# Designing a nanobody against a Hyphomicrobiales monooxygenase

The target is a monooxygenase from Hyphomicrobiales, possibly one domain of it: MTTLLQFDFAFDGPWGKDLEPACRELADDIAAQPGLIWKLWGENPVARRSSGVYLFETPEAAEAYIAKHTPRLAAFGVADPGLSRFTLNLPLSRATRAPL

The starting nanobody, numbered sequentially along the chain: QVQLQESGGGLVQAGGSLRLSCAASGTTFESKITGWYRQAPGKERELVAGINPFGRTNYADSVKGRFTISRDNAKNTVYLQMNSLKPEDTAVYYCAVQRDVGRPFTEDNLYWGQGTQVTVSS

A model of the two together, with the target as the first chain:
């Protein structure tokens, strides 16, 4: 089943254009993750929060990513990320023009 | 081809300071976890200091407050400022950078420099 995954965590920066070079290789690695359809990178500098919203082909692919990414976030100083897992409702998502 | 070139080692009196540098080619420090390791004679190699792409640093307890890691992204160089040096800081110091950002910062996932000798005399 197509799986929607969200990490959400406190983050003190960098932001925007300053974040991009720090994360260039990370983004390339994530883009190559088996079973990933896409990732949206979200940031809120005012609230000092960061979020990744991911679409995976299967829950198994999502779990493999969680196992890989959670310790990587800890190495970046993110020790307690919020993590949410959802099965995607494909018909409703398509009706609202989700990029599937 | 990745190359890491350390410099700045040498002989120094106890209480003195040294600044080590590590310049990289074939990789970039800006997007990778980088660290300094050291190995004293007859001892295992140990991580001394690390810096992540977001500028956050970590230190071995034995050097906290005396050593500072920093990075200059424009020069693709990392530094280790070593102050209040003690004879027990005598070691070969190695620069290391993460090979694969999809794998942890562990010795099996690092590119290594050749090392620079630091000798602290009493």
């Amino acid at each position: 089943m197509t799986t929607l995954l969200q990490f959400d965590f406190a983050f003190d920066g960098p932001w925007g254009k300053d974040l991009e070079p720090a994360c260039r290789e990370l983004a390339d690695d994530i883009a190559a993750q088996p079973g990933l359809i896409w990732k949206l990178w979200g940031e809120n500098p005012v609230a000092r929060r960061s979020s990744g919203v991911y679409l995976f082909e299967t829950p198994e692919a999502a779990e493999a990513y969680i196992a890989k990414h959670t310790p990587r976030l800890a190495a970046f100083g993110v020790a307690d990320p919020g993590l949410s897992r959802f099965t995607l409702n494909l018909p409703l998502s398509r009706a609202t023009r989700a990029p599937l | 081809q990745v190359q890491l070139q350390e410099s700045g080692g040498g002989l120094v009196q106890a209480g003195g300071s040294l600044r080590l540098s590590c310049a990289a080619s074939g990789t970039t420090f800006e997007s990778k976890i980088t660290g300094w390791y050291r190995q004293a004679p007859g001892k295992e190699r140990e991580l001394v200091a690390g810096i992540n792409p977001f500028g956050r640093t970590n230190y071995a307890d034995s050097v906290k407050g005396r050593f500072t890691i920093s990075r200059d992204n424009a020069k693709n160089t990392v530094y280790l400022q070593m102050n209040s040096l003690k004879p027990e800081d005598t070691a070969v110091y190695y620069c290391a950078v993460q090979r694969d950002v999809g794998r942890p910062f562990t010795e099996d996932n690092l590119y290594w420099g050749q090392g620079t000798q630091v000798t602290v005399s009493s």

Every structure and every outcome below was computed by a model scoring the interface; nothing was measured at the bench.

## Round 1: P53L + G102S + F105P + L110V

What happened to predicted binding with P53L + G102S + F105P + L110V was that it went up, so all four mutations entered the baseline. Pro53, in CDR2, had rested against the target's Ala22 and Phe76, and Leu53 did the same. In CDR3, residue 102 stayed at the edge of Asp29, Lys68 and Arg72, Pro105 came lightly near Ala75, and residue 110 met nothing before or after. Elsewhere, the binder's Ile33 gained Ala75 and its Pro104 gained Pro71, while its Phe54 lost Ala22. Those gains may have helped, but the round cannot say which mutation mattered.

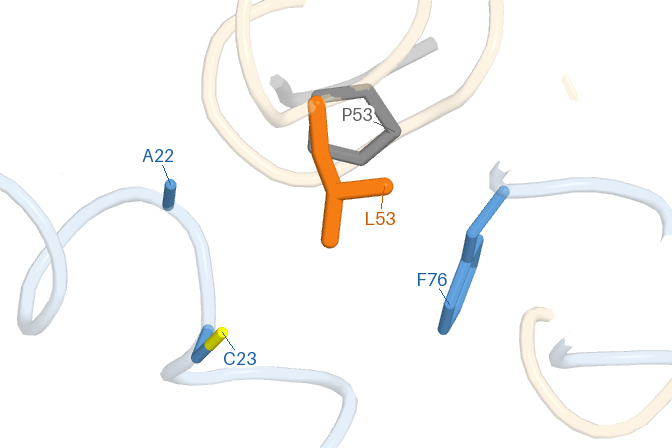
Close-up of P53L, with the old side chain in gray, the new one in orange and the target's Ala22, Cys23 and Phe76 in blue. In every panel, a dashed line is a polar contact in that particular model; only those that persist from model to model count as bonds in the text.

## Round 2: T28R + I33Y + L53P + P105F

With T28R + I33Y + L53P + P105F, the predicted hold of the binder on the target loosened greatly, and the baseline stayed as it was. Ile33, in CDR1, had packed against the target's Ala75 and Phe76; Tyr33 kept only a light touch on Ala75. Tyrosine is larger and more polar than isoleucine, which may have suited this greasy patch poorly. Pro53 still met Ala22 and Phe76, Arg28 stayed at the margin of Glu25, and Phe105 lost the touch on Ala75. The binder's Pro104 also left Pro71, though its Phe54 and Arg56 picked up Ala22 and Gly77. The blame cannot be divided among the four.

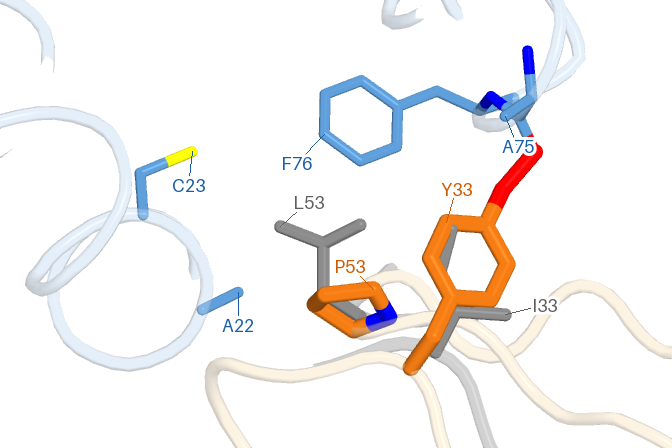
Close-up of L53P and I33Y, with the target's Ala22, Cys23, Ala75 and Phe76.

## Round 3: S31T

After S31T, the binder was predicted to hold on to the target more tightly than the baseline did, and Thr31 was carried forward. Ser31, in CDR1, had hydrogen-bonded to the target's Glu25 and lain against it. Thr31 kept both contacts and added Ala22. The likely reason is that threonine retains serine's hydroxyl while bringing an extra methyl group to a nonpolar neighbor. Nearby, Leu53 gained Cys23, and Lys32 lost its packing on Glu25 but not its salt bridge.

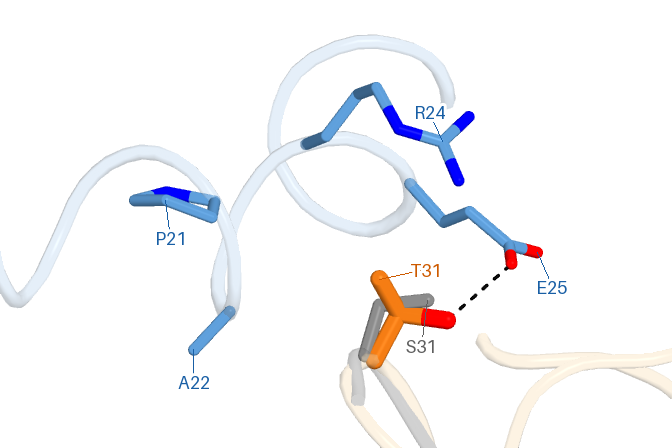
Close-up of S31T, with the target's Pro21, Ala22, Arg24 and Glu25.

## Round 4: K32I

With K32I included, the binder was predicted to underperform the baseline by a wide margin, so Lys32 was kept. This CDR1 lysine formed a salt bridge with the target's Glu25. Isoleucine has no charge and cannot replace that bridge, which probably accounts for at least part of the loss. The model could not place the variant reliably, so its new contacts are unknown.

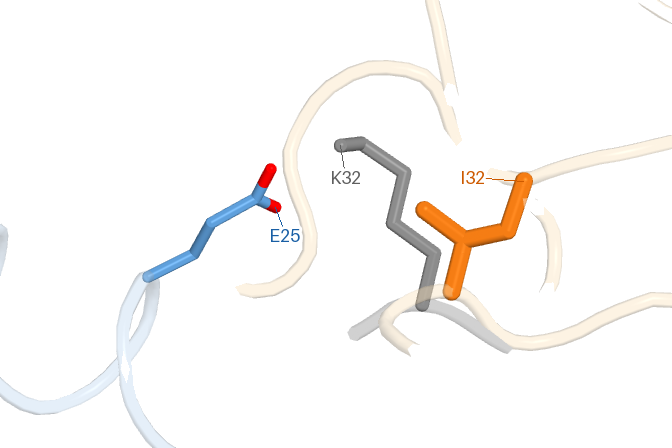
Close-up of K32I, with the target's Glu25.

## Round 5: E30M

What happened to predicted binding with E30M was that it stayed about put, and Glu30 remained in the baseline. The CDR1 glutamate leaned on the target's Pro21, and Met30 did likewise. Since a charged side chain and a neutral one fared alike, the contact with Pro21 seems not to depend on glutamate's negative charge.

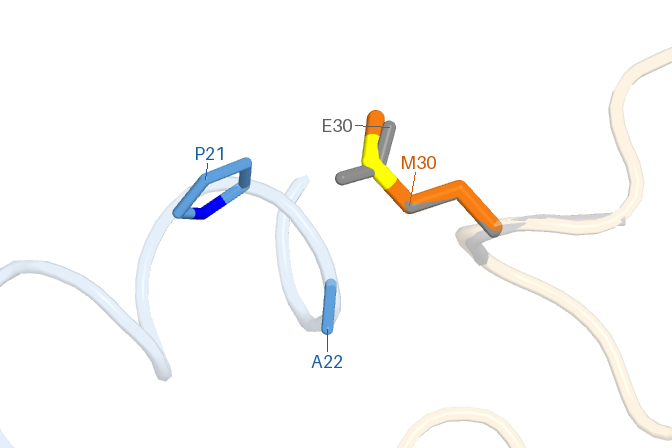
Close-up of E30M, with the target's Pro21 and Ala22.

## Round 6: P104V

With P104V, the predicted hold of the binder on the target was essentially unchanged, and the baseline kept Pro104. This CDR3 residue sat against the target's Pro71, and so did Val104. Both side chains are compact and nonpolar, which plausibly makes them interchangeable here.

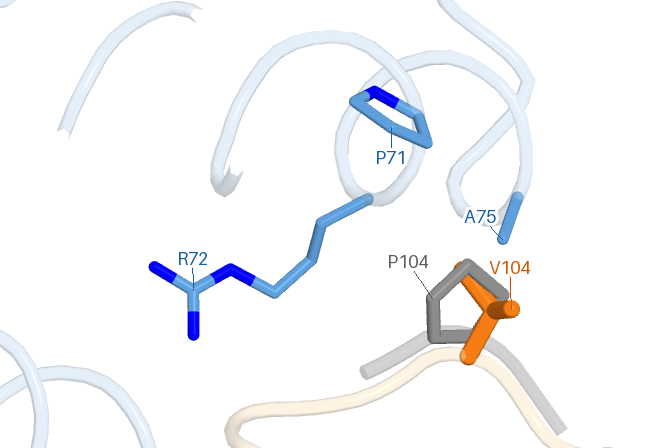
Close-up of P104V, with the target's Pro71, Arg72 and Ala75.

## Round 7: E30R + N52D + L53Q + V101T

After E30R + N52D + L53Q + V101T, the binder was predicted to hold on to the target far more loosely than the baseline did, and none of the four was kept. In the baseline, Glu30 met the target's Pro21, Asn52 used its side chain to hydrogen-bond to the backbone of Phe76, and Leu53 nestled among Ala22, Cys23 and Phe76. Val101 packed on Glu25 and hydrogen-bonded to Arg72 through its own backbone. No trustworthy model of the variant emerged. Polar glutamine in leucine's nonpolar surroundings is one plausible problem, but the mutations were not separated.

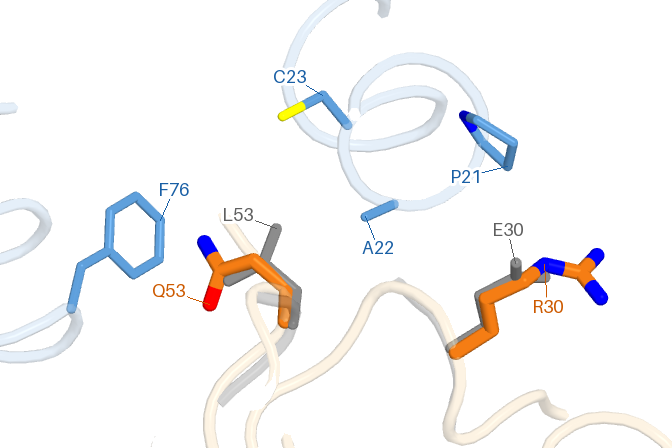
Close-up of L53Q and E30R, the variant laid onto the earlier design's pose, with the target's Pro21, Ala22, Cys23 and Phe76.

## Round 8: T31L

With T31L included, the binder was predicted to underperform the baseline badly, so Thr31 stayed. Thr31 packed on the target's Ala22 and Glu25 and hydrogen-bonded to Glu25. Leucine could still offer a nonpolar surface, but its side chain cannot form that hydrogen bond, a likely part of the cost. The variant's own pose was too uncertain to read.

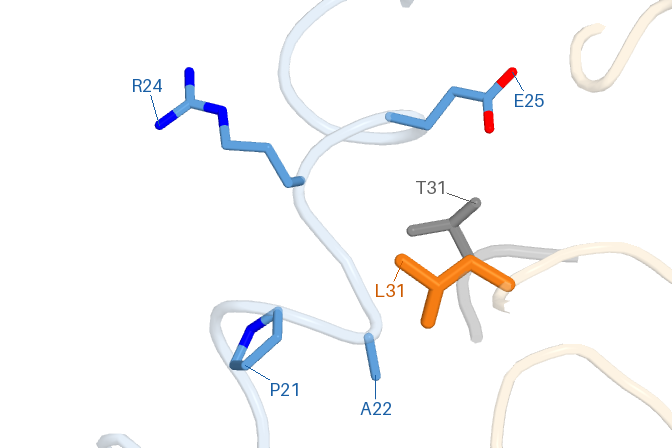
Close-up of T31L, with the target's Pro21, Ala22, Arg24 and Glu25.

## Round 9: S102Y

What happened to predicted binding with S102Y was that it went down sharply, and Ser102 was retained. In CDR3, Ser102 only grazed the target's Asp29, Lys68 and Arg72. Tyrosine is much bulkier, and there may be no room for it beside those residues. Its position could not be modelled with confidence, so that remains a guess.

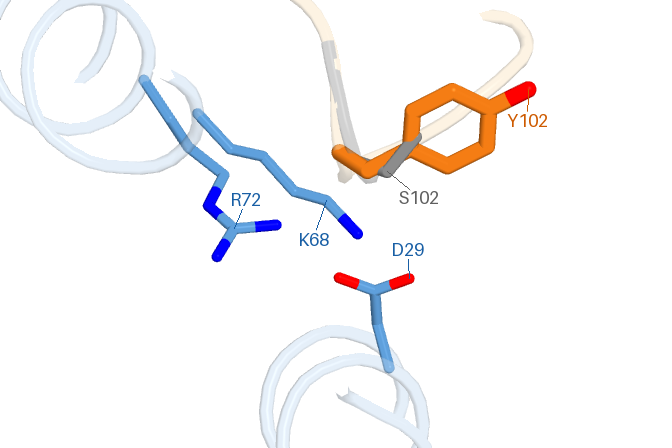
Close-up of S102Y, with the target's Asp29, Lys68 and Arg72.

## Round 10: P105L

With P105L, the predicted hold of the binder on the target loosened greatly, and the baseline kept Pro105. Pro105 itself made only slight contact with the target's Ala75, which Leu105 lost. The wider changes lay next door in CDR3: Val101 lost its backbone hydrogen bond to Arg72 and Pro104 its packing on Pro71, while Ser102 gained Lys68. Proline restricts the backbone in a way leucine does not, so the mutation may have disturbed the loop.

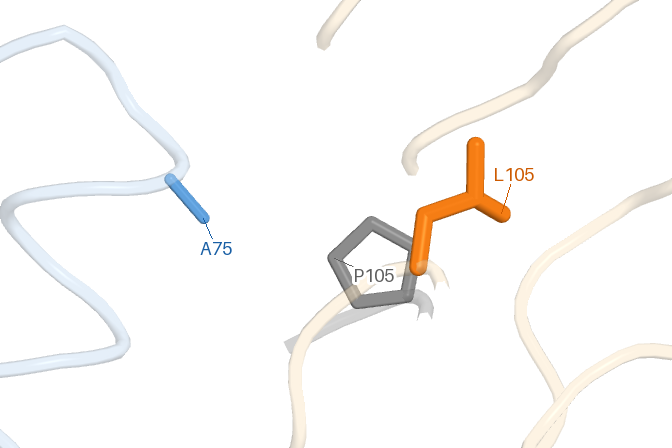
Close-up of P105L, with the target's Ala75.

## Round 11: N52T

After N52T, the binder was predicted to hold on to the target more tightly than the baseline did, and Thr52 joined the baseline. Asn52, in CDR2, had hydrogen-bonded through its side chain to the backbone of the target's Phe76. Thr52 gave up that bond and packed on Phe76 instead. Meanwhile, the binder's Arg56 packed on Gly77 and its side chain hydrogen-bonded to that residue's backbone, which may have more than repaid the loss.

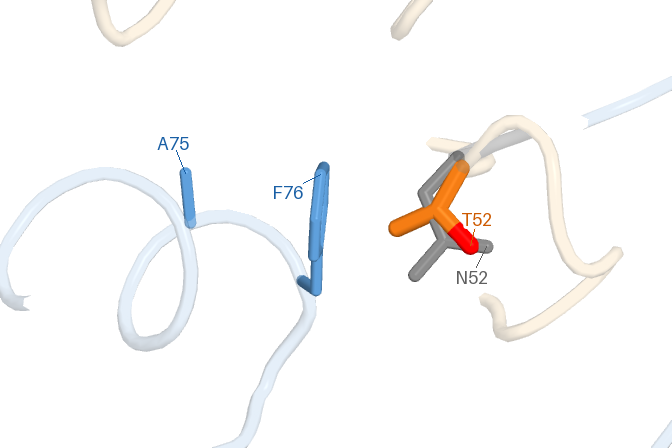
Close-up of N52T, with the target's Ala75 and Phe76.

## Round 12: T31D

With T31D included, the binder was predicted to underperform the baseline by a wide margin, and Thr31 stayed again. Asp31 still lay against the target's Ala22 and Glu25, but the hydrogen bond to Glu25 was gone. In its place were two negative charges close together, whose repulsion probably explains much of the drop.

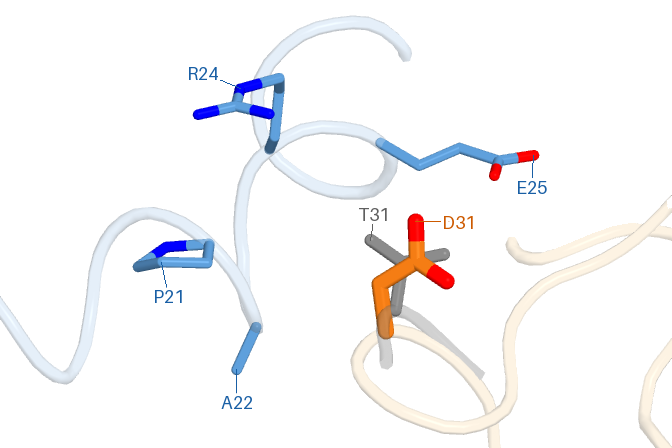
Close-up of T31D, with the target's Pro21, Ala22, Arg24 and Glu25.

## Round 13: T28S

What happened to predicted binding with T28S was that it stayed about where it was, and the baseline kept Thr28. This CDR1 threonine had brushed the target's Glu25 at most, and Ser28 made no steady contact. With so little to lose, a small effect is unsurprising.

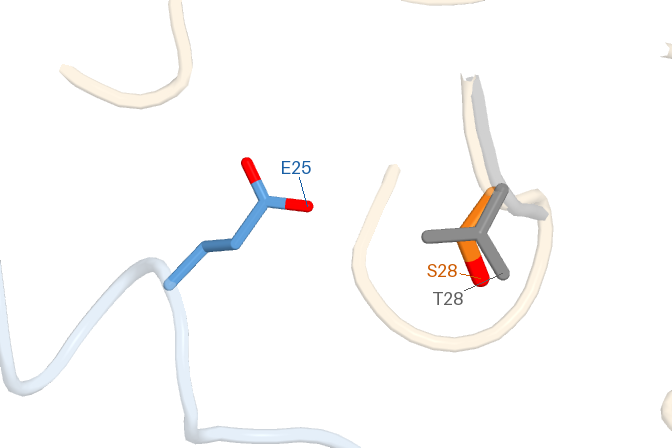
Close-up of T28S, with the target's Glu25.

## Round 14: L53K + R56I + V101T + P104S

With L53K + R56I + V101T + P104S, the predicted hold of the binder on the target loosened greatly, and all four were dropped. They replaced Leu53 among the target's Ala22, Cys23 and Phe76; Arg56 on Gly77; Val101 beside Glu25 and Asp29; and Pro104 on Pro71. The variant had no dependable pose. Lysine's charge probably sits poorly in leucine's nonpolar pocket, but the shares of the other mutations are unknown.

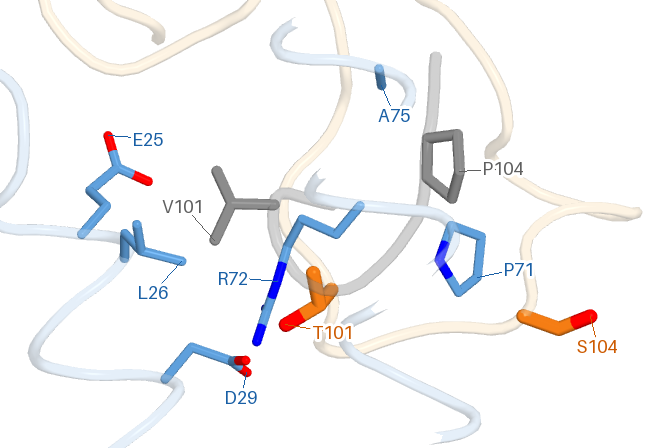
Close-up of V101T and P104S, the variant laid onto the earlier design's pose, with the target's Glu25, Leu26, Asp29, Pro71, Arg72 and Ala75.

## Round 15: K32R + T52N + L53P + P104I

After K32R + T52N + L53P + P104I, the binder was predicted to hold on to the target far more loosely than the baseline did, which therefore stood. Yet much of the interface survived. Arg32 kept the salt bridge with the target's Glu25, Ile104 still met Pro71, and Asn52 packed on Phe76 and regained the hydrogen bond to its backbone. Pro53 lost Cys23 but kept Ala22 and Phe76, and Phe54 gained Ala22. These contacts do not explain so large a drop.

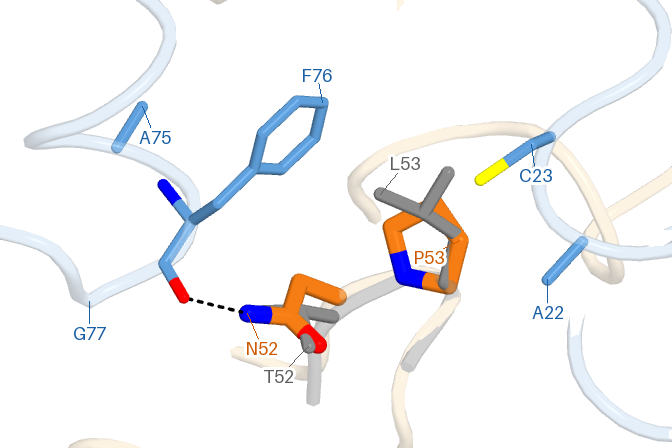
Close-up of L53P and T52N, with the target's Ala22, Cys23, Ala75, Phe76 and Gly77.

## Round 16: T28S + K32H + I33L + F54W

With T28S + K32H + I33L + F54W included, the binder was predicted to underperform the baseline badly, and nothing was carried forward. Lys32 had paired with the target's Glu25, Ile33 had packed on Ala75 and Phe76, and Phe54 had reached Phe11, Pro14, Leu19, Cys23 and Phe76. The new pose was unreliable. Histidine is usually less positively charged than lysine, so a weakened pairing with Glu25 may have contributed; the other mutations cannot be excluded.

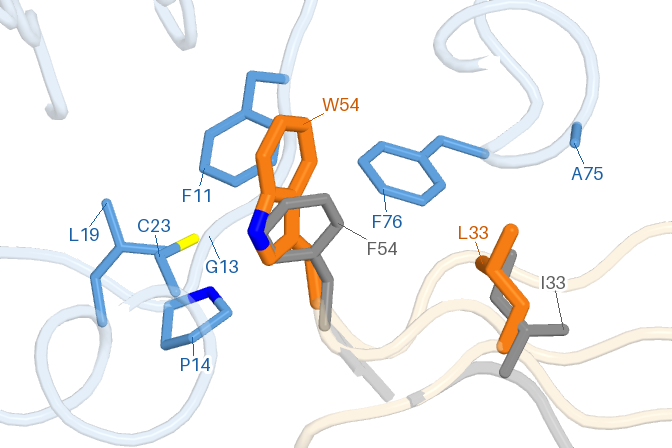
Close-up of F54W and I33L, with the target's Phe11, Gly13, Pro14, Leu19, Cys23, Ala75 and Phe76.

## Round 17: T31S + K32R + T52N + D108E

What happened to predicted binding with T31S + K32R + T52N + D108E was that it went down, clearly but not drastically, and the baseline was left alone. Ser31 kept the target's Glu25 but lost Ala22, as expected without threonine's methyl group. Arg32 held its salt bridge, Asn52 regained the hydrogen bond to Phe76's backbone, and Arg56 no longer packed on Gly77. Residue 108 had no steady contact in either form.

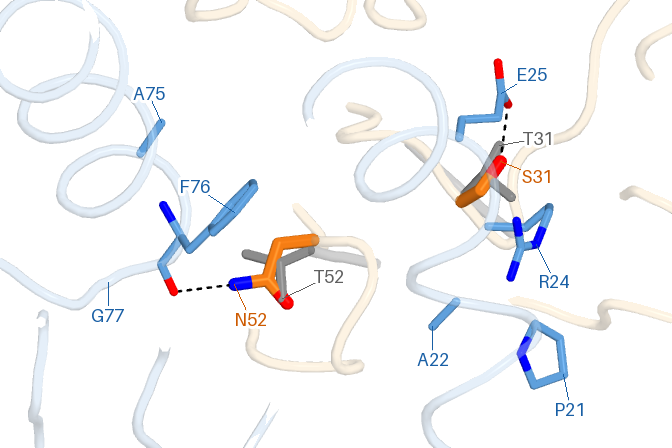
Close-up of T31S and T52N, with the target's Pro21, Ala22, Arg24, Glu25, Ala75, Phe76 and Gly77.

## The final design

The best design was the baseline set in round 11, carrying S31T + N52T + P53L + G102S + F105P + L110V. It was predicted to bind far better than the starting nanobody: QVQLQESGGGLVQAGGSLRLSCAASGTTFETKITGWYRQAPGKERELVAGITLFGRTNYADSVKGRFTISRDNAKNTVYLQMNSLKPEDTAVYYCAVQRDVSRPPTEDNVYWGQGTQVTVSS

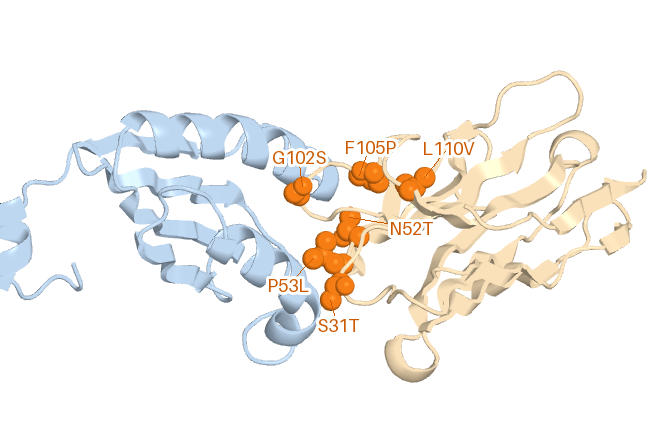
The whole final complex, with the target in pale blue, the binder in pale orange and the side chains that differ from the start as orange spheres.

## What this target wants from a binder

The predictions favor a binder that meets the target's Glu25 with a positive charge and a small hydroxyl. Lysine at position 32 supplies the charge, and losing it in K32I was costly. Arginine kept the salt bridge but appeared only in weaker combinations. At position 31, threonine did better than serine, while leucine and aspartate did much worse: keep the hydroxyl, and avoid another negative charge.

Around the target's Ala22, Cys23, Ala75 and Phe76, the predictions favor nonpolar side chains: Ile33, Leu53 and Phe54. The evidence is softer here, because every alternative at these positions was tested in company. Threonine at 52 was favored over asparagine in a direct comparison, even though it gave up a hydrogen bond.

In CDR3, a small residue at 102 and proline at 105 look advisable, since tyrosine and leucine there were each heavily penalized alone. Val101 joins the contacts with Glu25, Asp29 and Arg72, but threonine in its place was tried only within groups. Position 104 accepts proline or valine against Pro71. Positions 28 and 30 tolerated the single changes T28S and E30M, so they offer some freedom, though not a license for any residue.